Scientist: The target is a helix-turn-helix domain-containing protein from Dickeya: MKFHDDIVMDLKKWIASNLSEKIVIDVISERSGYSKWYVQRLFRKVTGITLATYVRQQRLSKASCELINTNHTIAYIALQNGFADQQTFHRVFARYYKQAPSKWRKNQSAGRG

The starting antibody Fv, with heavy (HC) and light (LC) chains each numbered sequentially, is: VH: QVQLTESGPGLVAPSQSLSITCTVSGFSLTDYALHWVRQPPGKGLEWLVVISFFGSTGYNSALKSRLSISKDNSKSQVFLKMNSLQTDDTAMYYCARGYGDEYWGQGTTLTVSS VL: DIELTQSPATLSVTPGDSVSLSCRASQSVGPVLHWYQQKSHESPRLLIKYASELESGIPSRFSGSGSGTDFTLSINSVETEDFGMYFCQQVHSGPYTFGGGTKLEIK

Computed backbone of the complex, before any changes:
């Protein structure tokens, strides 16, 4: 259904622009006009992943860019991207990117994401 | 203070089109979705349509071919249009913000009669 | 579409009685069902969200229970202001649908 695709794409755009804030399911429900249960099912149906997984992936992507483009500490970047501590960030980042954050910063070159 | 106010034509002949407006205050349409719900006299409630904060829309499947919804964020207005009206479209029409937030308009009556 | 069947259609009671209103869904909606009250010439008022969650400002004599297909709204010791229509609504899947209502009236 075209509406289901449209609302999910709008939510993805909004999430990507609001990563520094707590993304609360109640706000998503009010903005979309759908219940907390329905909006999460729609998101998974259209994208193939959960809303929570999408938020985490977007935060990791932002952190990966900050590691390359700034000289901020890894601890600072972890906290700025909503991770409880550097240890949690390191584990989640390494699982997703197959490299530790420090190695990512050191080894990163154009075209290697 | 949050307020929603519906306005519409009151009386319309069969086969004509309905256009009703929900004017809101106390919040921005860029932050909230709005719904339309109708209630025939002495009968239950029927959900019609939603428009999201970004303007995406969802419709009651039985009425989708006859309904459209749009909004003007700068005027704080949401517009409901319904084509090919019949006498069983006679109802009170409400706009509402959410379904966990007790913000409903007072409704506007539409009578479809020759 | 998910149909909601409310019973009884009319319930005649004396103030002080305790009552239960039934809502049955044509397929499972989990706990994702709301209850509304509507008094004569007024807009609907949300009472219970997500089957059992009492809305802020609603008296504690109202409670909700159920999950899946069978839901109950209970009113412990009905007061004169409680007479009116009661509707259930599923918000599990679009299009959202309402039950046909139960009229609570004075005996």
């Amino acid at each position: 259904m075209k509406f289901h695709d449209d609302i999910v794409m709008d939510l993805k755009k909004w999430i990507a622009s609001n990563l520094s804030e707590k993304i609360v399911i109640d706000v998503i429900s009010e903005r979309s006009g759908y219940s907390k249960w329905y909006v999460q099912r729609l998101f998974r149906k259209v994208t193939g992943i959960t809303l929570a997984t999408y938020v985490r992936q977007q935060r990791l992507s932002k952190a990966s860019c900050e590691l390359i483009n700034t000289n901020h500490t890894i601890a600072y970047i972890a906290l700025q991207n909503g991770f409880a501590d550097q240890q949690t960030f390191h584990r989640v980042f390494a699982r997703y990117y197959k490299q530790a954050p420090s190695k990512w910063r050191k080894n990163q070159s154009a075209g290697r994401g | 203070q949050v307020q929603l106010t519906e306005s519409g034509p009151g009386l319309v002949a069969p086969s004509q089109s309905l256009s009703i407006t929900c004017t809101v205050s106390g919040f921005s349409l860029t932050d909230y979705a709005l719904h339309w719900v109708r209630q025939p006299p002495g009968k239950g409630l029927e959900w019609l349509v939603v428009i999201s904060f970004f303007g995406s829309t969802g419709y009651n499947s039985a009425l989708k071919s006859r309904l459209s919804i749009s909004k003007d964020n700068s005027k704080s207005q949401v517009f409901l249009k319904m084509n090919s009206l019949q006498t069983d479209d006679t109802a009170m029409y409400y706009c509402a913000r959410g379904y966990g937030d007790e913000y409903w308009g007072q409704g506007t009556t539409l009578t479809v009669s020759s | 579409d998910i149909e909601l069947t409310q019973s009884p259609a009319t319930l005649s009671v004396t103030p002080g009685d305790s009552v239960s209103l039934s809502c049955r869904a044509s397929q499972s909606v989990g706990p994702v069902l709301h209850w509304y009250q509507q008094k004569s010439h007024e807009s609907p008022r949300l009472l219970i969200k997500y089957a059992s969650e009492l809305e802020s400002g609603i008296p504690s004599r109202f409670s909700g229970s159920g999950s899946g297909t069978d839901f109950t709204l209970s009113i412990n010791s009905v007061e004169t202001e409680d007479f009116g229509m009661y509707f259930c609504q599923q918000v599990h899947s679009g299009p959202y649908t309402f039950g046909g209502g139960t009229k609570l009236e004075i005996k």

Colleague: Every structure and binding outcome here comes from prediction, not measurement.

Scientist: What does LC V32F/H92F/S93M do in the first round?

Colleague: It is predicted to impair binding, so the starting design remains our template. There, LC V32 rests against target W37, while LC H92 and S93 hydrogen-bond to target R41. The variant cannot be placed reliably. Losing polar partners for the arginine may hurt, but no single mutation can be blamed.

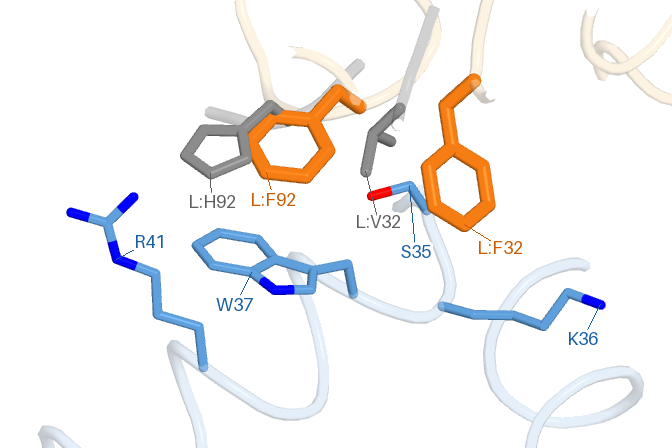
LC H92F and V32F near target W37 and R41, with old side chains gray, new ones orange and target residues blue. These views use one predicted model apiece and draw its polar contacts as dashes; the text follows the consensus of the predictions, so the two can differ.

Scientist: What about HC S52H?

Colleague: That variant underperforms in silico. The small HC S52 sits against target S32, and histidine may be too bulky there, though no dependable pose is available to show it.

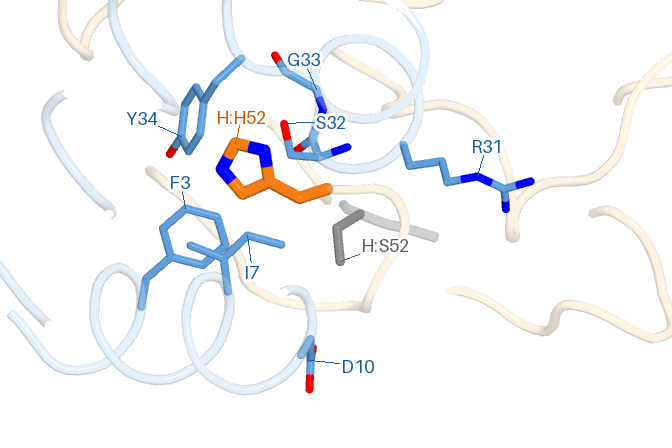
HC S52H, overlaid on the template's pose, near target I7, D10 and S32.

Scientist: And HC D101V?

Colleague: It is predicted to improve binding greatly and becomes the template. HC D101 lies close to target E30, putting two negative charges together. Valine makes no lasting target contact, so the gain probably comes from removing that repulsion. Nearby, HC Y99 shifts from target G33 to S29.

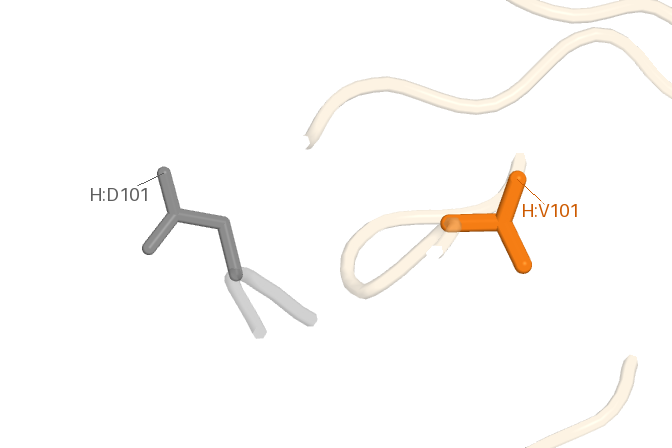
HC D101V, with the old binder overlaid on the new pose and no target residue close enough to draw.

Scientist: How does HC Y99S fare?

Colleague: The variant is predicted to bind more tightly, and the serine is carried forward. Tyrosine touches target S29, E30, Y34 and S35, whereas serine keeps only S29 and adds a hydrogen bond to it. A well-placed hydroxyl seems to suit this spot better than a broad ring.

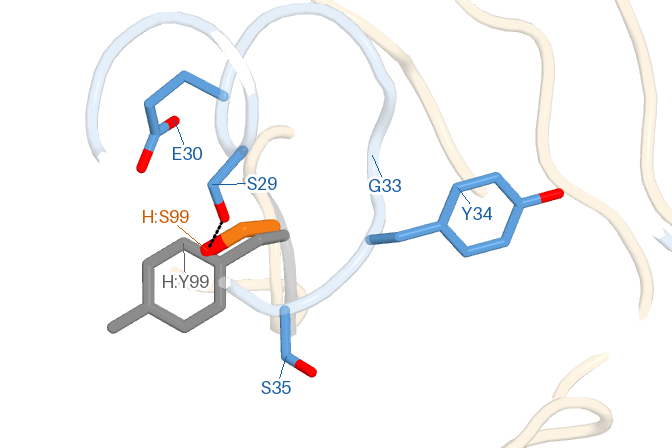
HC Y99S beside target S29, E30, Y34 and S35.

Scientist: What happens with HC Y32P/G58L plus LC Y50F?

Colleague: Predicted binding is far weaker. In the template, HC Y32 leans on target E30, HC G58 grazes target F3 and Y34, and LC Y50 hydrogen-bonds to the backbone of target K36. Phenylalanine lacks the hydroxyl for that bond, and adding proline or replacing glycine could distort the loops. Without a credible pose, these remain guesses.

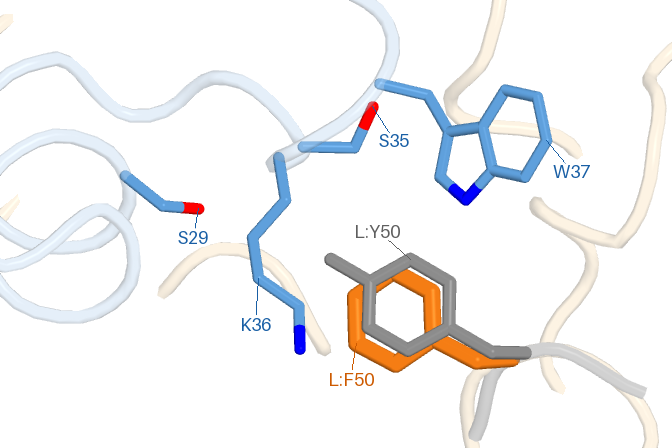
LC Y50F, overlaid on the template's pose, near target S35, K36 and W37.

Scientist: And HC F53L/S99L with LC Y96I?

Colleague: This combination underperforms badly in silico, and its placement is uncertain. It removes the HC F53 ring that meets target W14 and R31, the HC S99 hydroxyl bonded to target S29, and the LC Y96 hydroxyl bonded to the backbone of target S35. Any of those losses could matter.

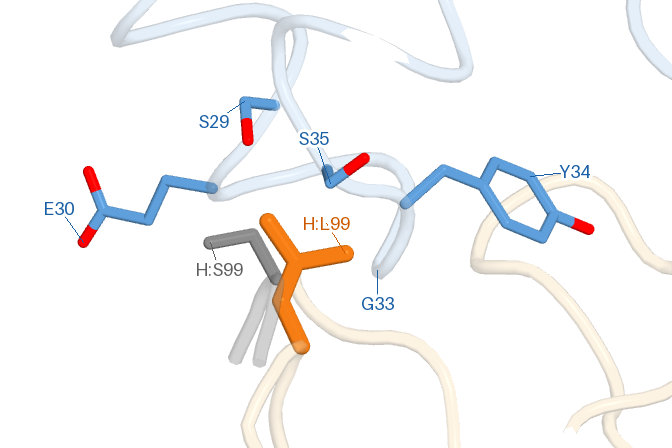
HC S99L near target S29, E30 and Y34.

Scientist: What does the round with HC T57A show?

Colleague: Predicted binding is about the same, so the template keeps threonine. It only brushes target F3 and Y34, and alanine is similarly peripheral, near target H4 and I7. HC S52 trades contact with target S32 for a hydrogen bond to D10, with no evident net effect.

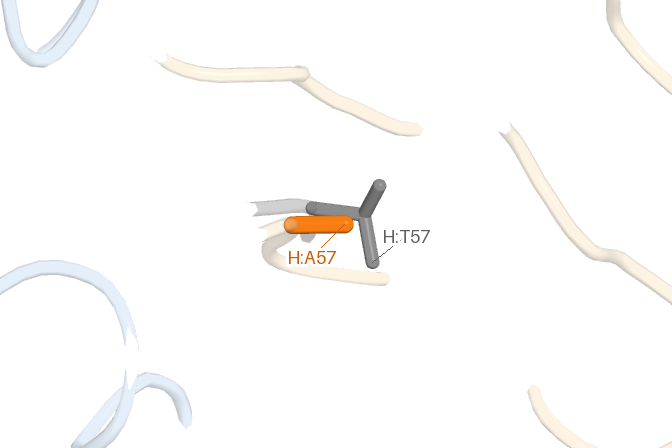
HC T57A, with no target residue near enough to be shown.

Scientist: How about HC F54L with LC P31S/V32D?

Colleague: This set outperforms the template in silico and replaces it. HC L54 contacts target D10 and W14, where the preceding template's phenylalanine reaches only D10. LC S31 gives up proline's contact with target W37, but LC D32 stays against that ring and adds a salt bridge to target R41.

Elsewhere, HC A33 gains a backbone hydrogen bond with target R31 and HC F53 reaches target L11, while LC S93 loses its bond to target R41. The charge pairing and hydrophobic fit both plausibly help, but this round cannot separate them.

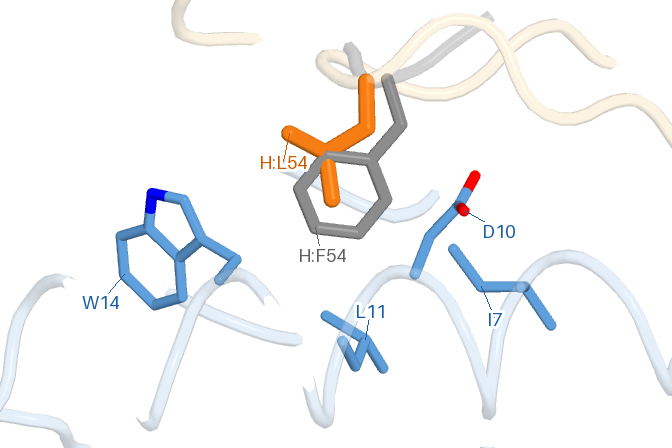
HC F54L among target I7, D10, L11 and W14.

Scientist: What comes of LC G94E?

Colleague: It is predicted to impair binding. The glycine backbone hydrogen-bonds to target Y38. Glutamate bonds to target H4 and Y34 instead, while LC S93 loses target Y38 and LC Y96 loses its bond to the backbone of target G33. The new contacts may not repay the disturbance to this loop.

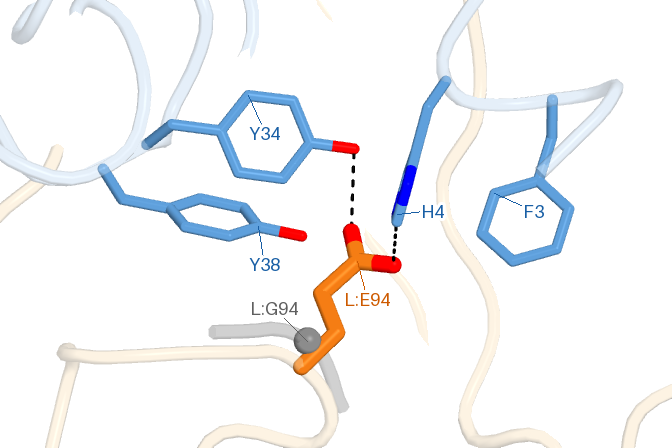
LC G94E near target H4, Y34 and Y38.

Scientist: And HC S52T?

Colleague: The variant is predicted to bind more weakly. Threonine keeps the contact with target S32 and adds I7, but HC F53 loses target L11 and HC L54 loses target W14. Taken with the histidine result, this suggests there is little room beyond serine.

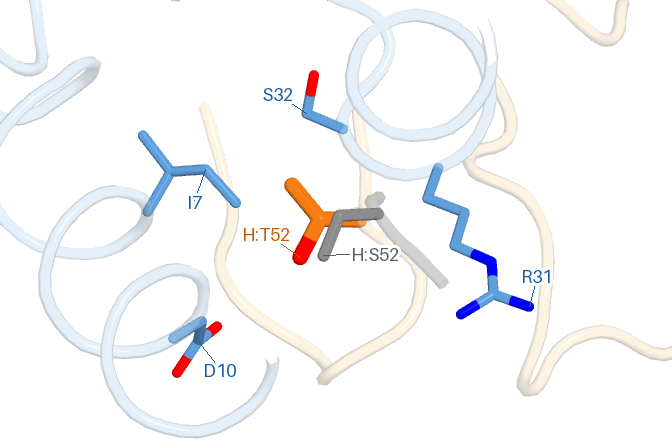
HC S52T beside target I7, D10, R31 and S32.

Scientist: What is the effect of LC S93T?

Colleague: It performs about like the template in silico and is not adopted. Serine lies against target Y38, while threonine only skims Y38 and R41, so that contact appears to contribute little.

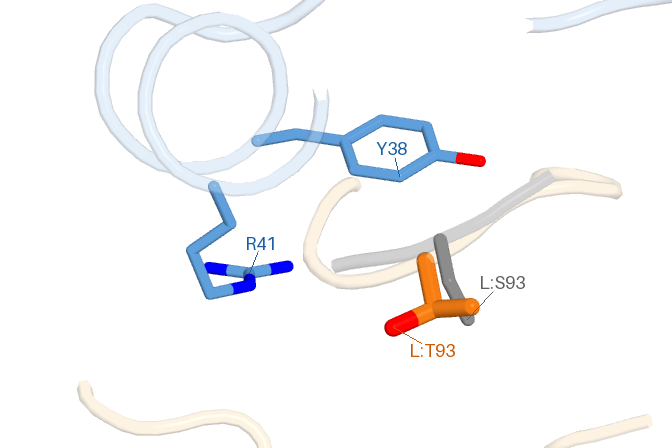
LC S93T near target Y38 and R41.

Scientist: How does HC Y32K/L54R with LC G94E do?

Colleague: Together they are predicted to impair binding. HC R54 forms a salt bridge with target D10 but lacks leucine's contact with W14. HC K32 hardly reaches target E30, where tyrosine rests, and LC E94 again gives up the backbone bond to target Y38. Since LC G94E underperforms alone, the effect of the HC mutations is unclear.

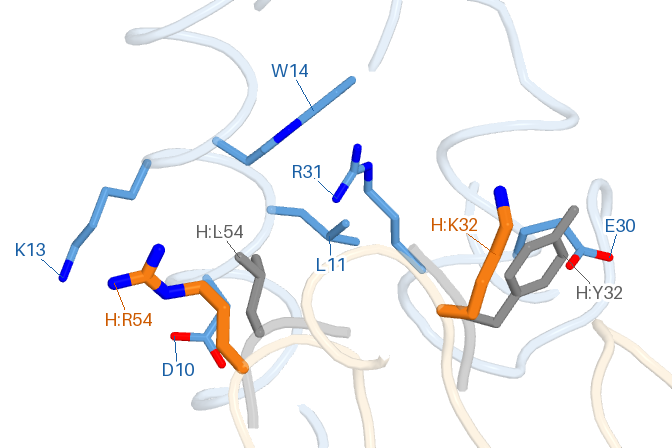
HC L54R and Y32K near target D10, W14, E30 and R31.

Scientist: What about HC L54G?

Colleague: It underperforms in silico. Leucine covers target D10 and W14, whereas glycine scarcely meets D10, and the backbone bond between HC A33 and target R31 disappears. Lost hydrophobic contact with the tryptophan is a likely cause.

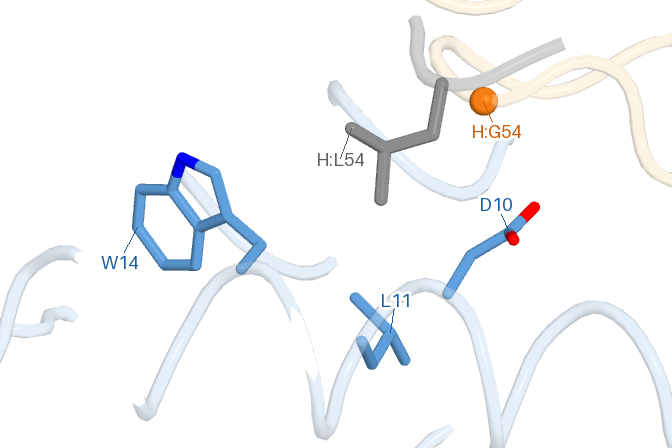
HC L54G beside target D10, L11 and W14.

Scientist: And the round with HC G98S?

Colleague: Weaker binding is predicted. Glycine lies just within reach of target E30 and G33. Serine adds a hydrogen bond to the E30 backbone, but HC A33 loses contact with target S32, and LC Y96 its bond to the backbone of target S35. Even a small side chain may unsettle the fit here.

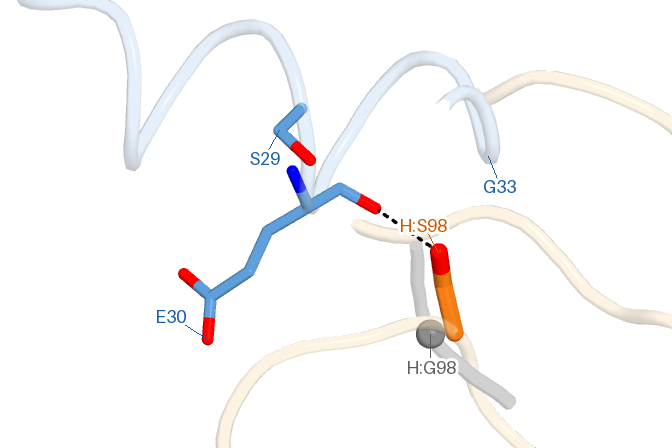
HC G98S near target S29, E30 and G33.

Scientist: What does LC Y50W do?

Colleague: It is predicted to impair binding severely. Tyrosine contacts target S35 and K36 and hydrogen-bonds to the K36 backbone, but tryptophan retains only S35. The salt bridge from LC D32 to target R41 also goes. The larger ring, with no hydroxyl, probably changes how the LC sits against this helix.

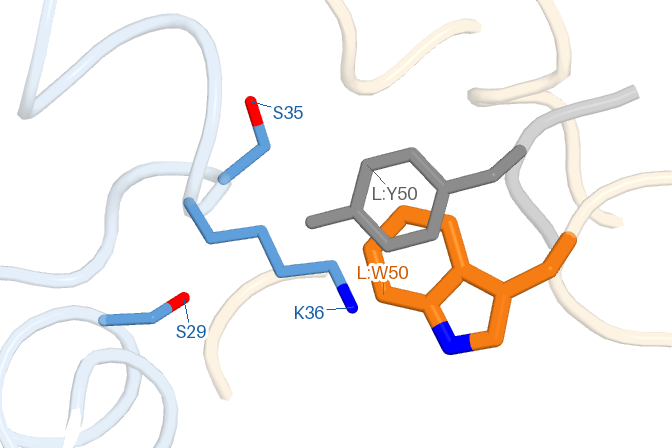
LC Y50W beside target S29, S35 and K36.

Scientist: How does HC L54H compare?

Colleague: It is predicted to bind far more weakly than the template. Histidine keeps target D10 but loses W14, HC F53 loses target L11, and HC A33 its bond to target R31. A polar ring seems poorly suited to this patch, although the contacts do not fully explain why the drop exceeds glycine's.

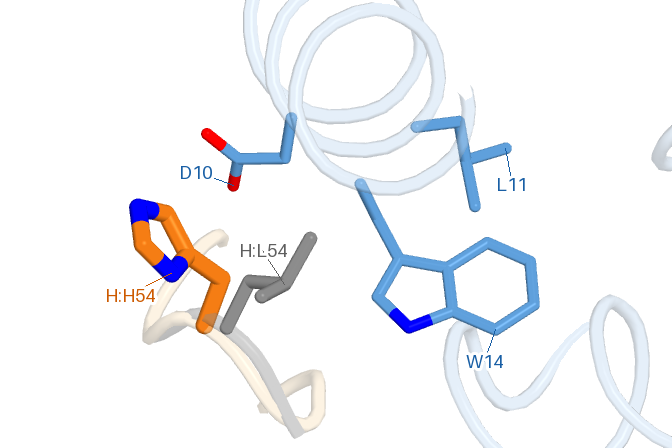
HC L54H near target D10, L11 and W14.

Scientist: And HC F53L/S56H with LC Y50M?

Colleague: That variant underperforms by a wide margin in silico, with no trustworthy pose. In the template, HC F53 lies against target L11, W14 and R31, HC S56 against target D6 and I7, and LC Y50 bonds to the backbone of target K36. Removing two rings and enlarging a serine could disrupt all three sites, but their shares are unknown.

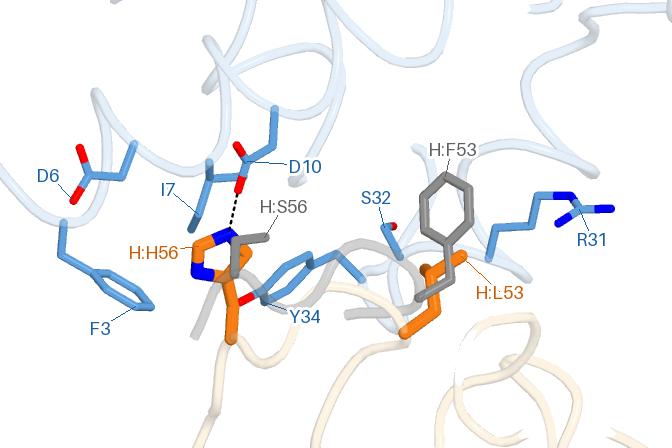
HC S56H and F53L near target D6, I7, D10 and R31.

Scientist: Which design is best overall?

Colleague: The one carrying HC F54L/Y99S/D101V and LC P31S/V32D. It is predicted to bind far more tightly than the start, with moderate confidence in the modelled interface.

Its sequence is: VH: QVQLTESGPGLVAPSQSLSITCTVSGFSLTDYALHWVRQPPGKGLEWLVVISFLGSTGYNSALKSRLSISKDNSKSQVFLKMNSLQTDDTAMYYCARGSGVEYWGQGTTLTVSS VL: DIELTQSPATLSVTPGDSVSLSCRASQSVGSDLHWYQQKSHESPRLLIKYASELESGIPSRFSGSGSGTDFTLSINSVETEDFGMYFCQQVHSGPYTFGGGTKLEIK

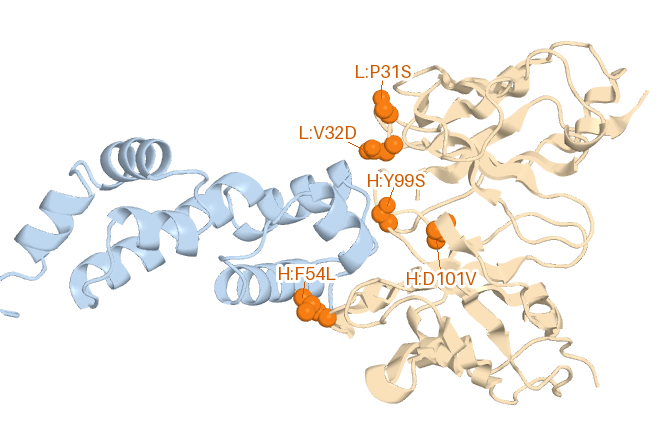
The final complex, with the target pale blue, the binder pale orange and side chains that differ from the start as orange spheres.

Scientist: So what does this target want from a binder?

Colleague: The predictions favor respecting its charges. The clearest gain comes from replacing the acid at HC 101, near target E30, with a neutral residue. HC E102 also lies near E30, but is untested. Acids fit opposite the arginines, with HC D31 facing target R31 and LC D32 facing target R41.

They also favor hydrophobic cover of target L11 and W14 by HC F53 and L54, a serine at HC 99 bonding to target S29, and tyrosines at LC 50 and 96 bonding to the target backbone. HC A33 and F53 hold target E30 and R31 through backbone bonds, and LC H92 engages target R41. Support for HC F53, LC H92 and LC Y96 comes only from contacts and combined mutations.

The predictions argue against enlarging HC S52 or G98, placing glutamate at LC 94, using glycine or histidine at HC 54, or putting tryptophan at LC 50. HC 57 and LC 93 tolerate the small changes tried. Around the tighter positions, a new contact tends to cost existing ones, so the predictions favor small side chains that leave their neighbours in place.